# Substitutions in an antibody Fv against rubredoxin

The binder covers a patch of rubredoxin where cysteine-bearing loops meet short strands, presenting a histidine, several hydrophobic side chains and a mix of charges. All structures and binding outcomes here come from computation rather than experiment.

Target sequence: MLFPVLKEEMVELVQKNASSRWVCLECHYIYDPAKGDKTQEIPPGISFESLPDTWRCPECKILKVKKGVFRRLEE

Starting Fv, VH and VL: VH: EVQLVESGAEVKKPGSSVKVSCKASGYTFTLYAIHWVRQAPGQGLEWMGGINTILGTAYYAQKFQGRVTITADESTSTAYMELSSLRSEDTAVYYCARKGEEYGPVMDVWGQGTTVTVSS VL: QSALTQPASVSGSLGQSVTISCTGTSSDFGEYNSLSWYQQHPGKAPNLMIYEDDRASGVSNRFSGSKSGNTASLTISGLQAEDEADYYCSSSRRSKEYVFGGGTKLTVL

Computed backbone of the complex, before any changes:
Amino acid sequence: MLFPVLKEEMVELVQKNASSRWVCLECHYIYDPAKGDKTQEIPPGISFESLPDTWRCPECKILKVKKGVFRRLEE
Amino acid sequence: EVQLVESGAEVKKPGSSVKVSCKASGYTFTLYAIHWVRQAPGQGLEWMGGINTILGTAYYAQKFQGRVTITADESTSTAYMELSSLRSEDTAVYYCARKGEEYGPVMDVWGQGTTVTVSS
Amino acid sequence: QSALTQPASVSGSLGQSVTISCTGTSSDFGEYNSLSWYQQHPGKAPNLMIYEDDRASGVSNRFSGSKSGNTASLTISGLQAEDEADYYCSSSRRSKEYVFGGGTKLTVL
């Protein structure tokens, strides 16, 4: 009983975080998983965390992996 | 609705300063950069600078470096542009504009413009 | 800082098409630049019309944008009286710096 309840809450949290938008603190570009990024062949439905390490902000070209550059939007 | 509302018209003497405000409403202020663009009578649009509203870091066109100061106050959702050492050629309409989210690096929402007249 | 070059004026008759050019340098049309077009009626703030080849929300499909080399073009087909306005191209660099063209006055005859 407790095990199934905890699993369901964890799945919902992971799904919510996976759909979160992220803002580039350098230039205000917003990565939206619902839209993806066609300039780098990212289809809709890809979370920010799943973007490849080579992915860059499509507007200012700063690398995803540079620490402190992108911030998750809490919605 | 998303709005940028600027402060009222100003008449200034040469050598003085002007500070124009731009109050944002209808959206989360810190998600969008604010830019300033002026237009002298009968002339084209001229970008002056902008501000990163998250970091509070301003950046300026080289022509205005040293004369313009752009700031933002998150608590009031208001951006400011101050231009010092005014000259007659600074007579213009001053617009604030928001960097858009939907279309990329564009100015999608504009203030109504603030007329600044510098008379000698 | 270089400005984008536009013709000072362009004219066309109702129902015809016109094209407004916008020419810059390689630093205005590079990999990290984005081109856009704004319409401005007298006494009004500019309105975003085109970003690259995409129309802003509510903009008629009579407006289209294209880019080749260091030149961007705005084409307006089926000219109507309300199209009479000033048109500005703009280039952004890395989403922070902007430059505008000198503007083109469109007259509808």

Binder residues are labelled VH or VL and numbered sequentially along each chain, not by an antibody scheme. Each trial makes one substitution in the reference, the best design so far, which is initially the starting Fv.

## Trial 1: VH T53→L

Would VH T53→L strengthen how the binder grips the target?

Result: No, it weakens the predicted grip. The threonine, in CDR-H2, hydrogen-bonds to target H28. Leucine's side chain cannot make that bond, and the variant has no reliable modelled placement.

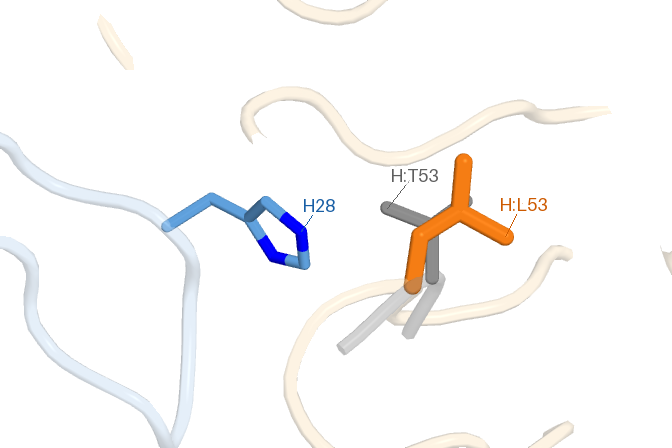
VH T53→L laid onto the earlier pose near target H28, with the old side chain gray, the new one orange and target residues blue. Dashes in these pictures mark polar contacts in a single prediction; only those that persist from model to model count as bonds in the text.

## Trial 2: VH K99→F

Can the VH K99→F variant out-bind the reference?

Result: No, it is predicted to fall short. This CDR-H3 lysine hydrogen-bonds to the backbone of target C27 and forms a salt bridge with target E59. Phenylalanine offers neither, a likely cause, though its own position is uncertain.

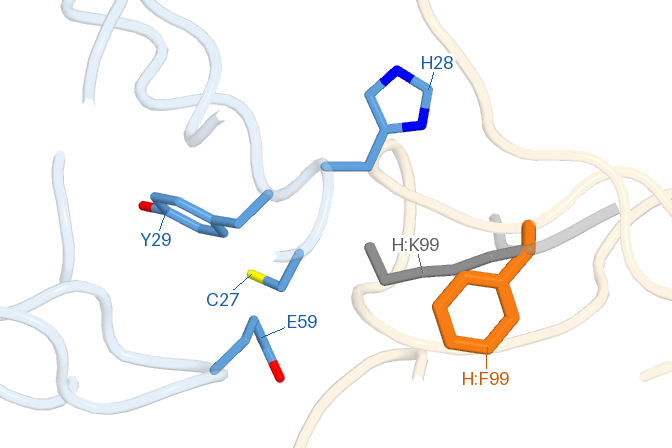
VH K99→F with target C27, H28, Y29 and E59.

## Trial 3: VL S95→G

Is this binder improved by VL S95→G?

Result: It appears so; computed binding improves, and the variant becomes the reference. The CDR-L3 serine rests against target C27 and E59 and hydrogen-bonds to the latter. Glycine only grazes them, but neighbouring VL K96 gains contact with target C27. Removing the side chain may let the loop settle more favorably.

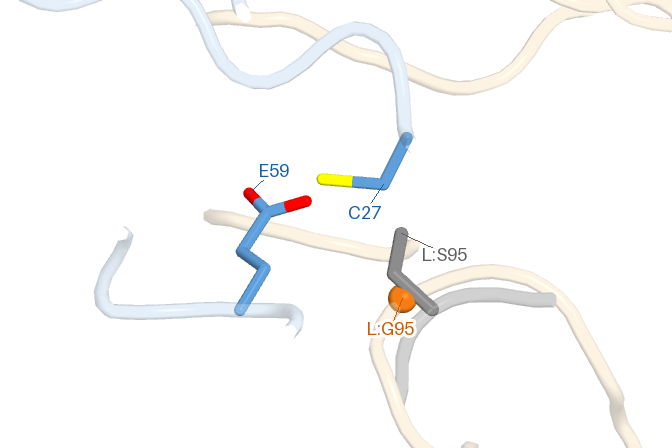
VL S95→G with target C27 and E59.

## Trial 4: VH I54→T

Would VH I54→T tighten the hold on the target?

Result: No, the predicted hold is far weaker. The CDR-H2 isoleucine lies against target V23, L25 and H28. Smaller, more polar threonine probably covers this largely hydrophobic patch poorly, and no dependable bound structure emerges.

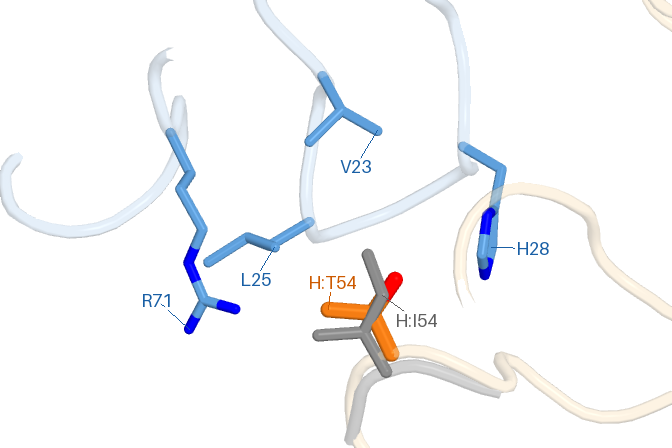
VH I54→T laid onto the earlier pose, with target V23, L25, H28 and R71.

## Trial 5: VH N52→Y

Can the VH N52→Y variant out-bind the reference?

Result: No, it is predicted to fall far short. The CDR-H2 asparagine hydrogen-bonds to the backbone of target L25 and touches target H28. The variant cannot be placed with confidence; tyrosine may be too bulky so near the target's main chain.

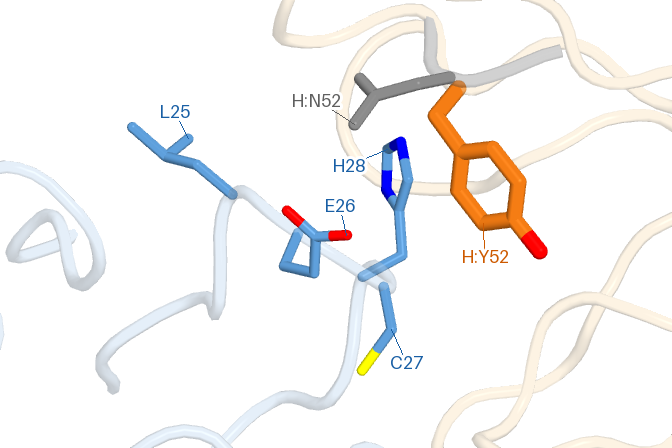
VH N52→Y laid onto the earlier pose, with target L25, E26, C27 and H28.

## Trial 6: VH A33→V

Is this binder improved by VH A33→V?

Result: It appears not; modelled binding worsens. Alanine and valine at this CDR-H1 position both contact target H28, but with valine, VH T53 loses its hydrogen bond to that histidine. The added bulk seems to disturb the fit nearby.

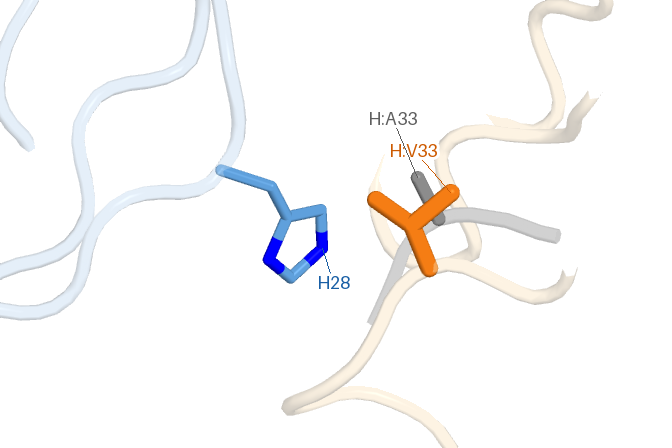
VH A33→V beside target H28.

## Trial 7: VH T53→H

Would VH T53→H strengthen the binder's grip?

Result: No, it greatly weakens the predicted grip. In the current reference, threonine hydrogen-bonds to target H28 through both backbone and side chain. The histidine variant's placement is unresolved. Since leucine also loses ground, small size may matter alongside polarity.

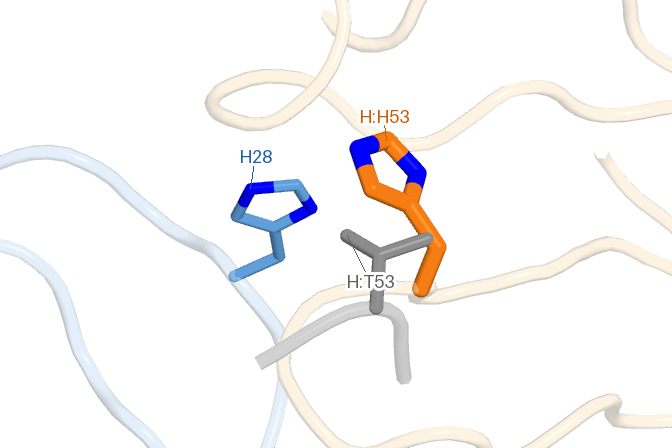
VH T53→H beside target H28.

## Trial 8: VH I54→H

Can the VH I54→H variant out-bind the reference?

Result: No, its computed binding is far poorer. Isoleucine's packing against target V23, L25 and H28 gives way to an uncertain pose. As with threonine, a polar side chain seems a poor substitute for an aliphatic one.

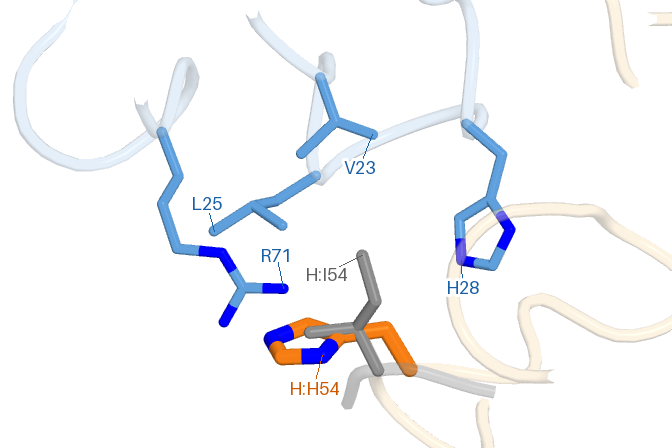
VH I54→H with target V23, L25, H28 and R71.

## Trial 9: VH P105→H

Is this binder improved by VH P105→H?

Result: It appears not; predicted binding worsens. The CDR-H3 proline leans on target E59, and histidine keeps that contact while adding hydrogen bonds. Elsewhere, VH Y32 meets target I30, VH Y103 meets target T39, and VH E102 forms a salt bridge with target K35.

However, target C27 loses its backbone hydrogen bond with VH K99 and its contact with VL K96. Those losses may outweigh all the gains.

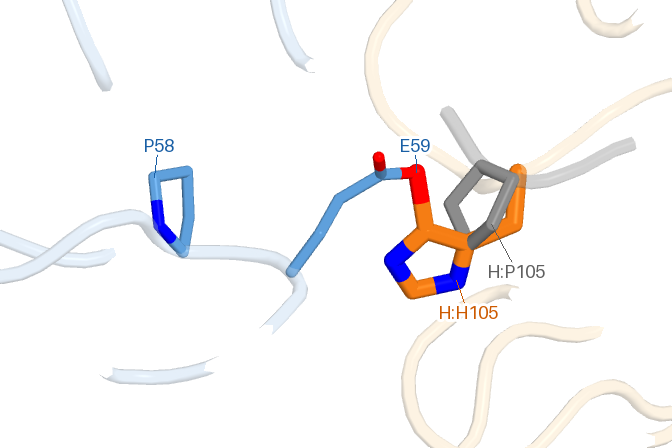
VH P105→H with target P58 and E59.

## Trial 10: VH G104→M

Would VH G104→M tighten the hold on the target?

Result: No, the expected hold is much weaker. This CDR-H3 glycine only brushes target E59, and methionine yields no trustworthy pose. The contacts do not explain so large a drop, though the loop may need glycine's compactness or flexibility.

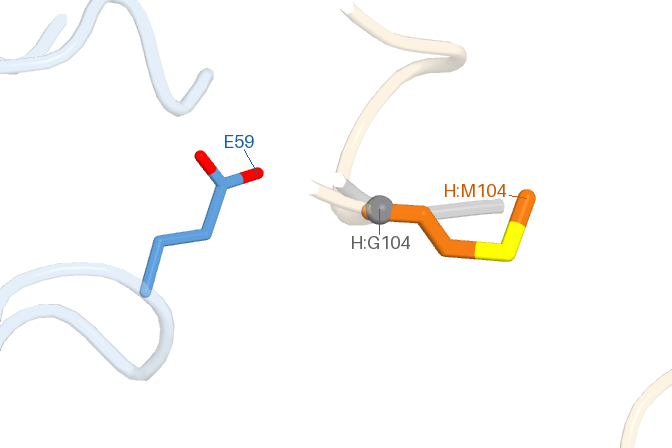
VH G104→M beside target E59.

## Trial 11: VL R94→L

Can the VL R94→L variant out-bind the reference?

Result: No, the prediction is roughly a tie, so arginine stays. This CDR-L3 residue sits against target C60 and hydrogen-bonds to its backbone. Leucine keeps only the packing, suggesting that the bond is dispensable.

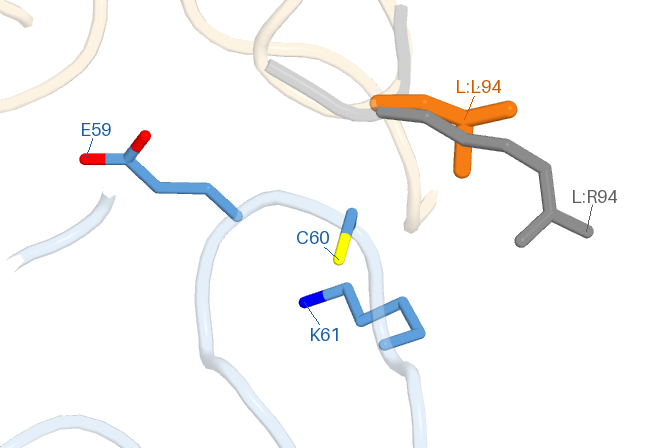
VL R94→L with target E59, C60 and K61.

## Trial 12: VH K99→D

Is this binder improved by VH K99→D?

Result: It appears not; computed binding worsens sharply. Lysine links the backbone of target C27 with target E59, whereas the aspartate variant has no convincing placement. A negative charge probably repels target E59, which would explain a larger loss than with neutral phenylalanine.

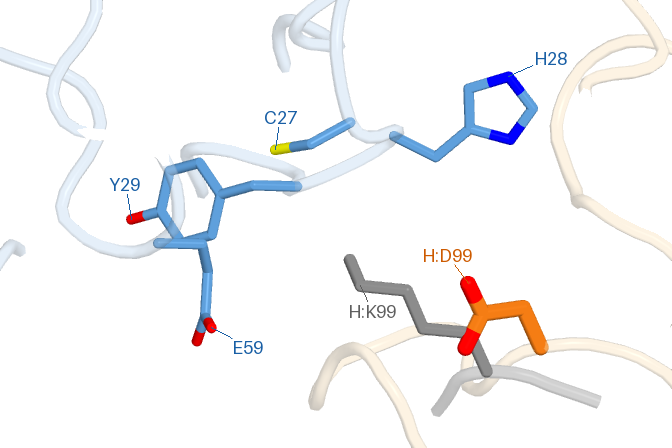
VH K99→D with target C27, H28, Y29 and E59.

## Trial 13: VH L55→P

Would VH L55→P strengthen how the binder grips the target?

Result: Yes, it strengthens predicted binding and joins VL S95→G in the reference. Proline, like leucine, contacts target L25 from CDR-H2. VH N52 gains a hydrogen bond to the backbone of target E26, while VH L31 leaves target L73 and VH I54 leaves target V23 and H28. Proline's rigid ring may shape the loop to favor the new bond.

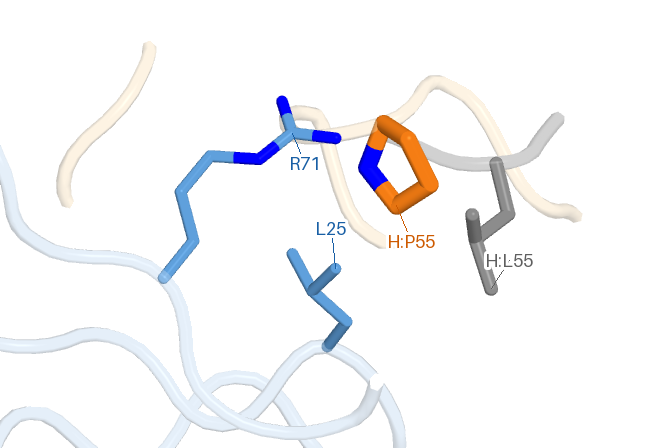
VH L55→P with target L25 and R71.

## Trial 14: VH I54→Y

Can the VH I54→Y variant out-bind the reference?

Result: No, it is expected to fall far short. Isoleucine now rests against target L25 and R71, and tyrosine leaves the binding arrangement in doubt. Together with threonine and histidine, this suggests a need for isoleucine's aliphatic character and shape.

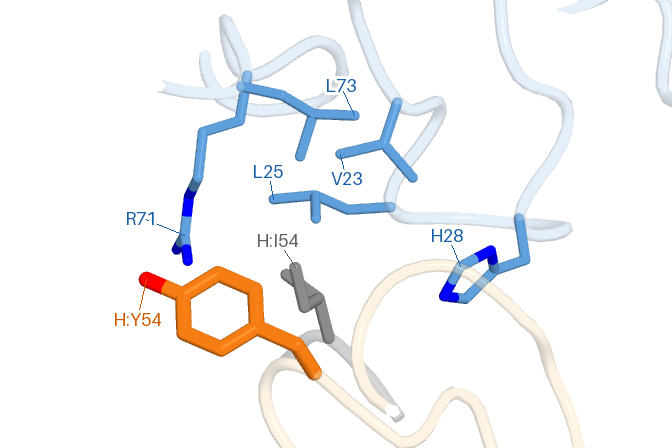
VH I54→Y laid onto the earlier pose, with target V23, L25, H28, R71 and L73.

## Trial 15: VH N52→F

Is this binder improved by VH N52→F?

Result: It appears not; modelled binding is far worse. Phenylalanine touches target E26, C27 and H28 but gives up asparagine's hydrogen bonds to the backbone of target L25 and E26. VH I54 and VH P55 also lose their packing against target L25, as does VL K96 against target E26. Like tyrosine, the ring seems too large for this polar niche.

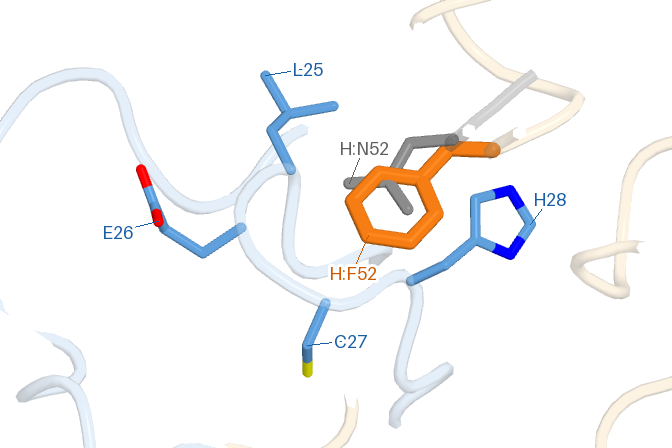
VH N52→F with target L25, E26, C27 and H28.

## Trial 16: VH A33→R

Would VH A33→R strengthen the binder's grip?

Result: No, the computed grip weakens greatly. Alanine fits against target H28, while the arginine variant cannot be positioned reliably. With valine also unfavorable, space here is probably tight.

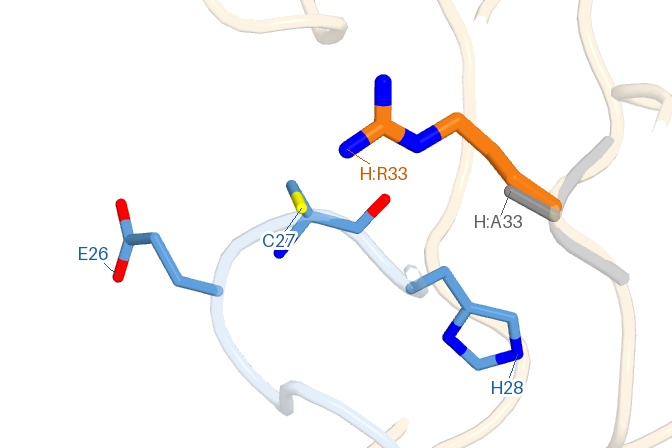
VH A33→R with target E26, C27 and H28.

## Trial 17: VL Y32→L

Can the VL Y32→L variant out-bind the reference?

Result: No, its predicted binding is much weaker. The CDR-L1 tyrosine lies against target K61, and leucine gives no clear bound arrangement. A broad aromatic ring may suit lysine's long chain and positive tip better than a branched aliphatic group does.

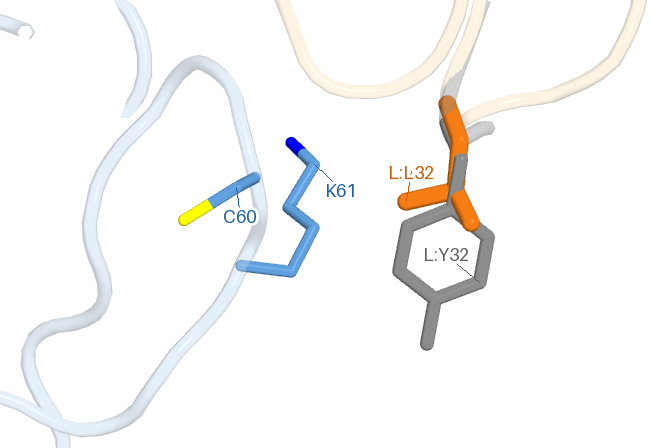
VL Y32→L with target C60 and K61.

## Trial 18: VH E101→N

Is this binder improved by VH E101→N?

Result: It appears so; predicted binding improves greatly, and the variant becomes the reference. This CDR-H3 glutamate forms a salt bridge with target R21 in the starting design, but going into this trial it touches target I30 and sits near the negative charge of target D32. Neutral asparagine keeps the contact with target I30 and probably relieves the repulsion.

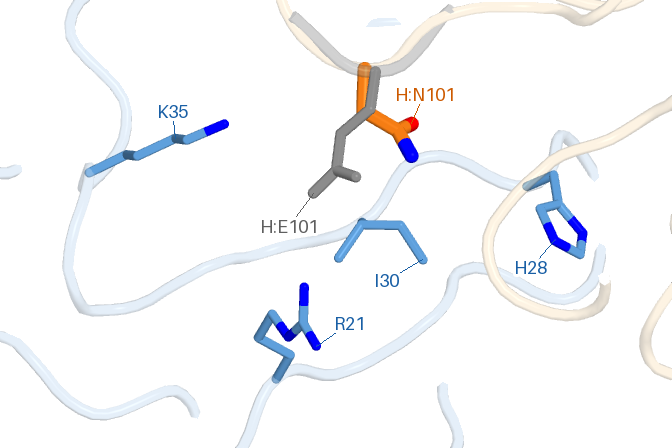
VH E101→N with target R21, H28, I30 and K35.

## The resulting design

The best design overall carries VL S95→G, VH L55→P and VH E101→N. It is predicted to bind far better than the starting Fv, with a confidently modelled interface in which VH L31 again meets target L73.

Final sequence: VH: EVQLVESGAEVKKPGSSVKVSCKASGYTFTLYAIHWVRQAPGQGLEWMGGINTIPGTAYYAQKFQGRVTITADESTSTAYMELSSLRSEDTAVYYCARKGNEYGPVMDVWGQGTTVTVSS VL: QSALTQPASVSGSLGQSVTISCTGTSSDFGEYNSLSWYQQHPGKAPNLMIYEDDRASGVSNRFSGSKSGNTASLTISGLQAEDEADYYCSSSRRGKEYVFGGGTKLTVL

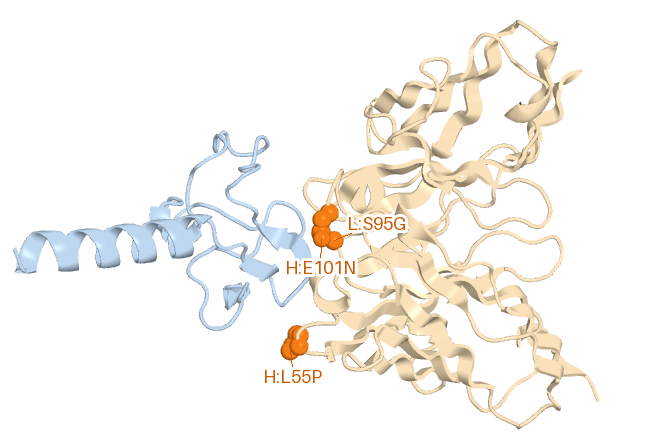
The whole final complex, with the target pale blue, the binder pale orange and side chains that differ from the start as orange spheres.

## What this target wants from a binder

The predictions favor compact side chains around the target's L25–H28 stretch: alanine at VH 33, threonine at VH 53 and asparagine at VH 52, which hydrogen-bonds to the target backbone. The backbone of VH T30 also bonds to target H28, while isoleucine at VH 54 and proline at VH 55 give target L25 hydrophobic cover.

Near target E59–K61, they favor a positive lysine at VH 99, an aromatic tyrosine at VL 32, and glycine and proline at VH 104 and 105. Glycine is preferred to serine at VL 95, beside the salt bridge from VL K96 to target E26. Either arginine or leucine serves at VL 94. Near target I30 and D32, neutral asparagine is preferred at VH 101.

The predictions disfavor added bulk around target H28, polar or aromatic replacements at VH 54, and negative charge at VH 99 or VH 101. They also caution against gaining new contacts at the cost of hydrogen bonds to the target's L25–C27 backbone.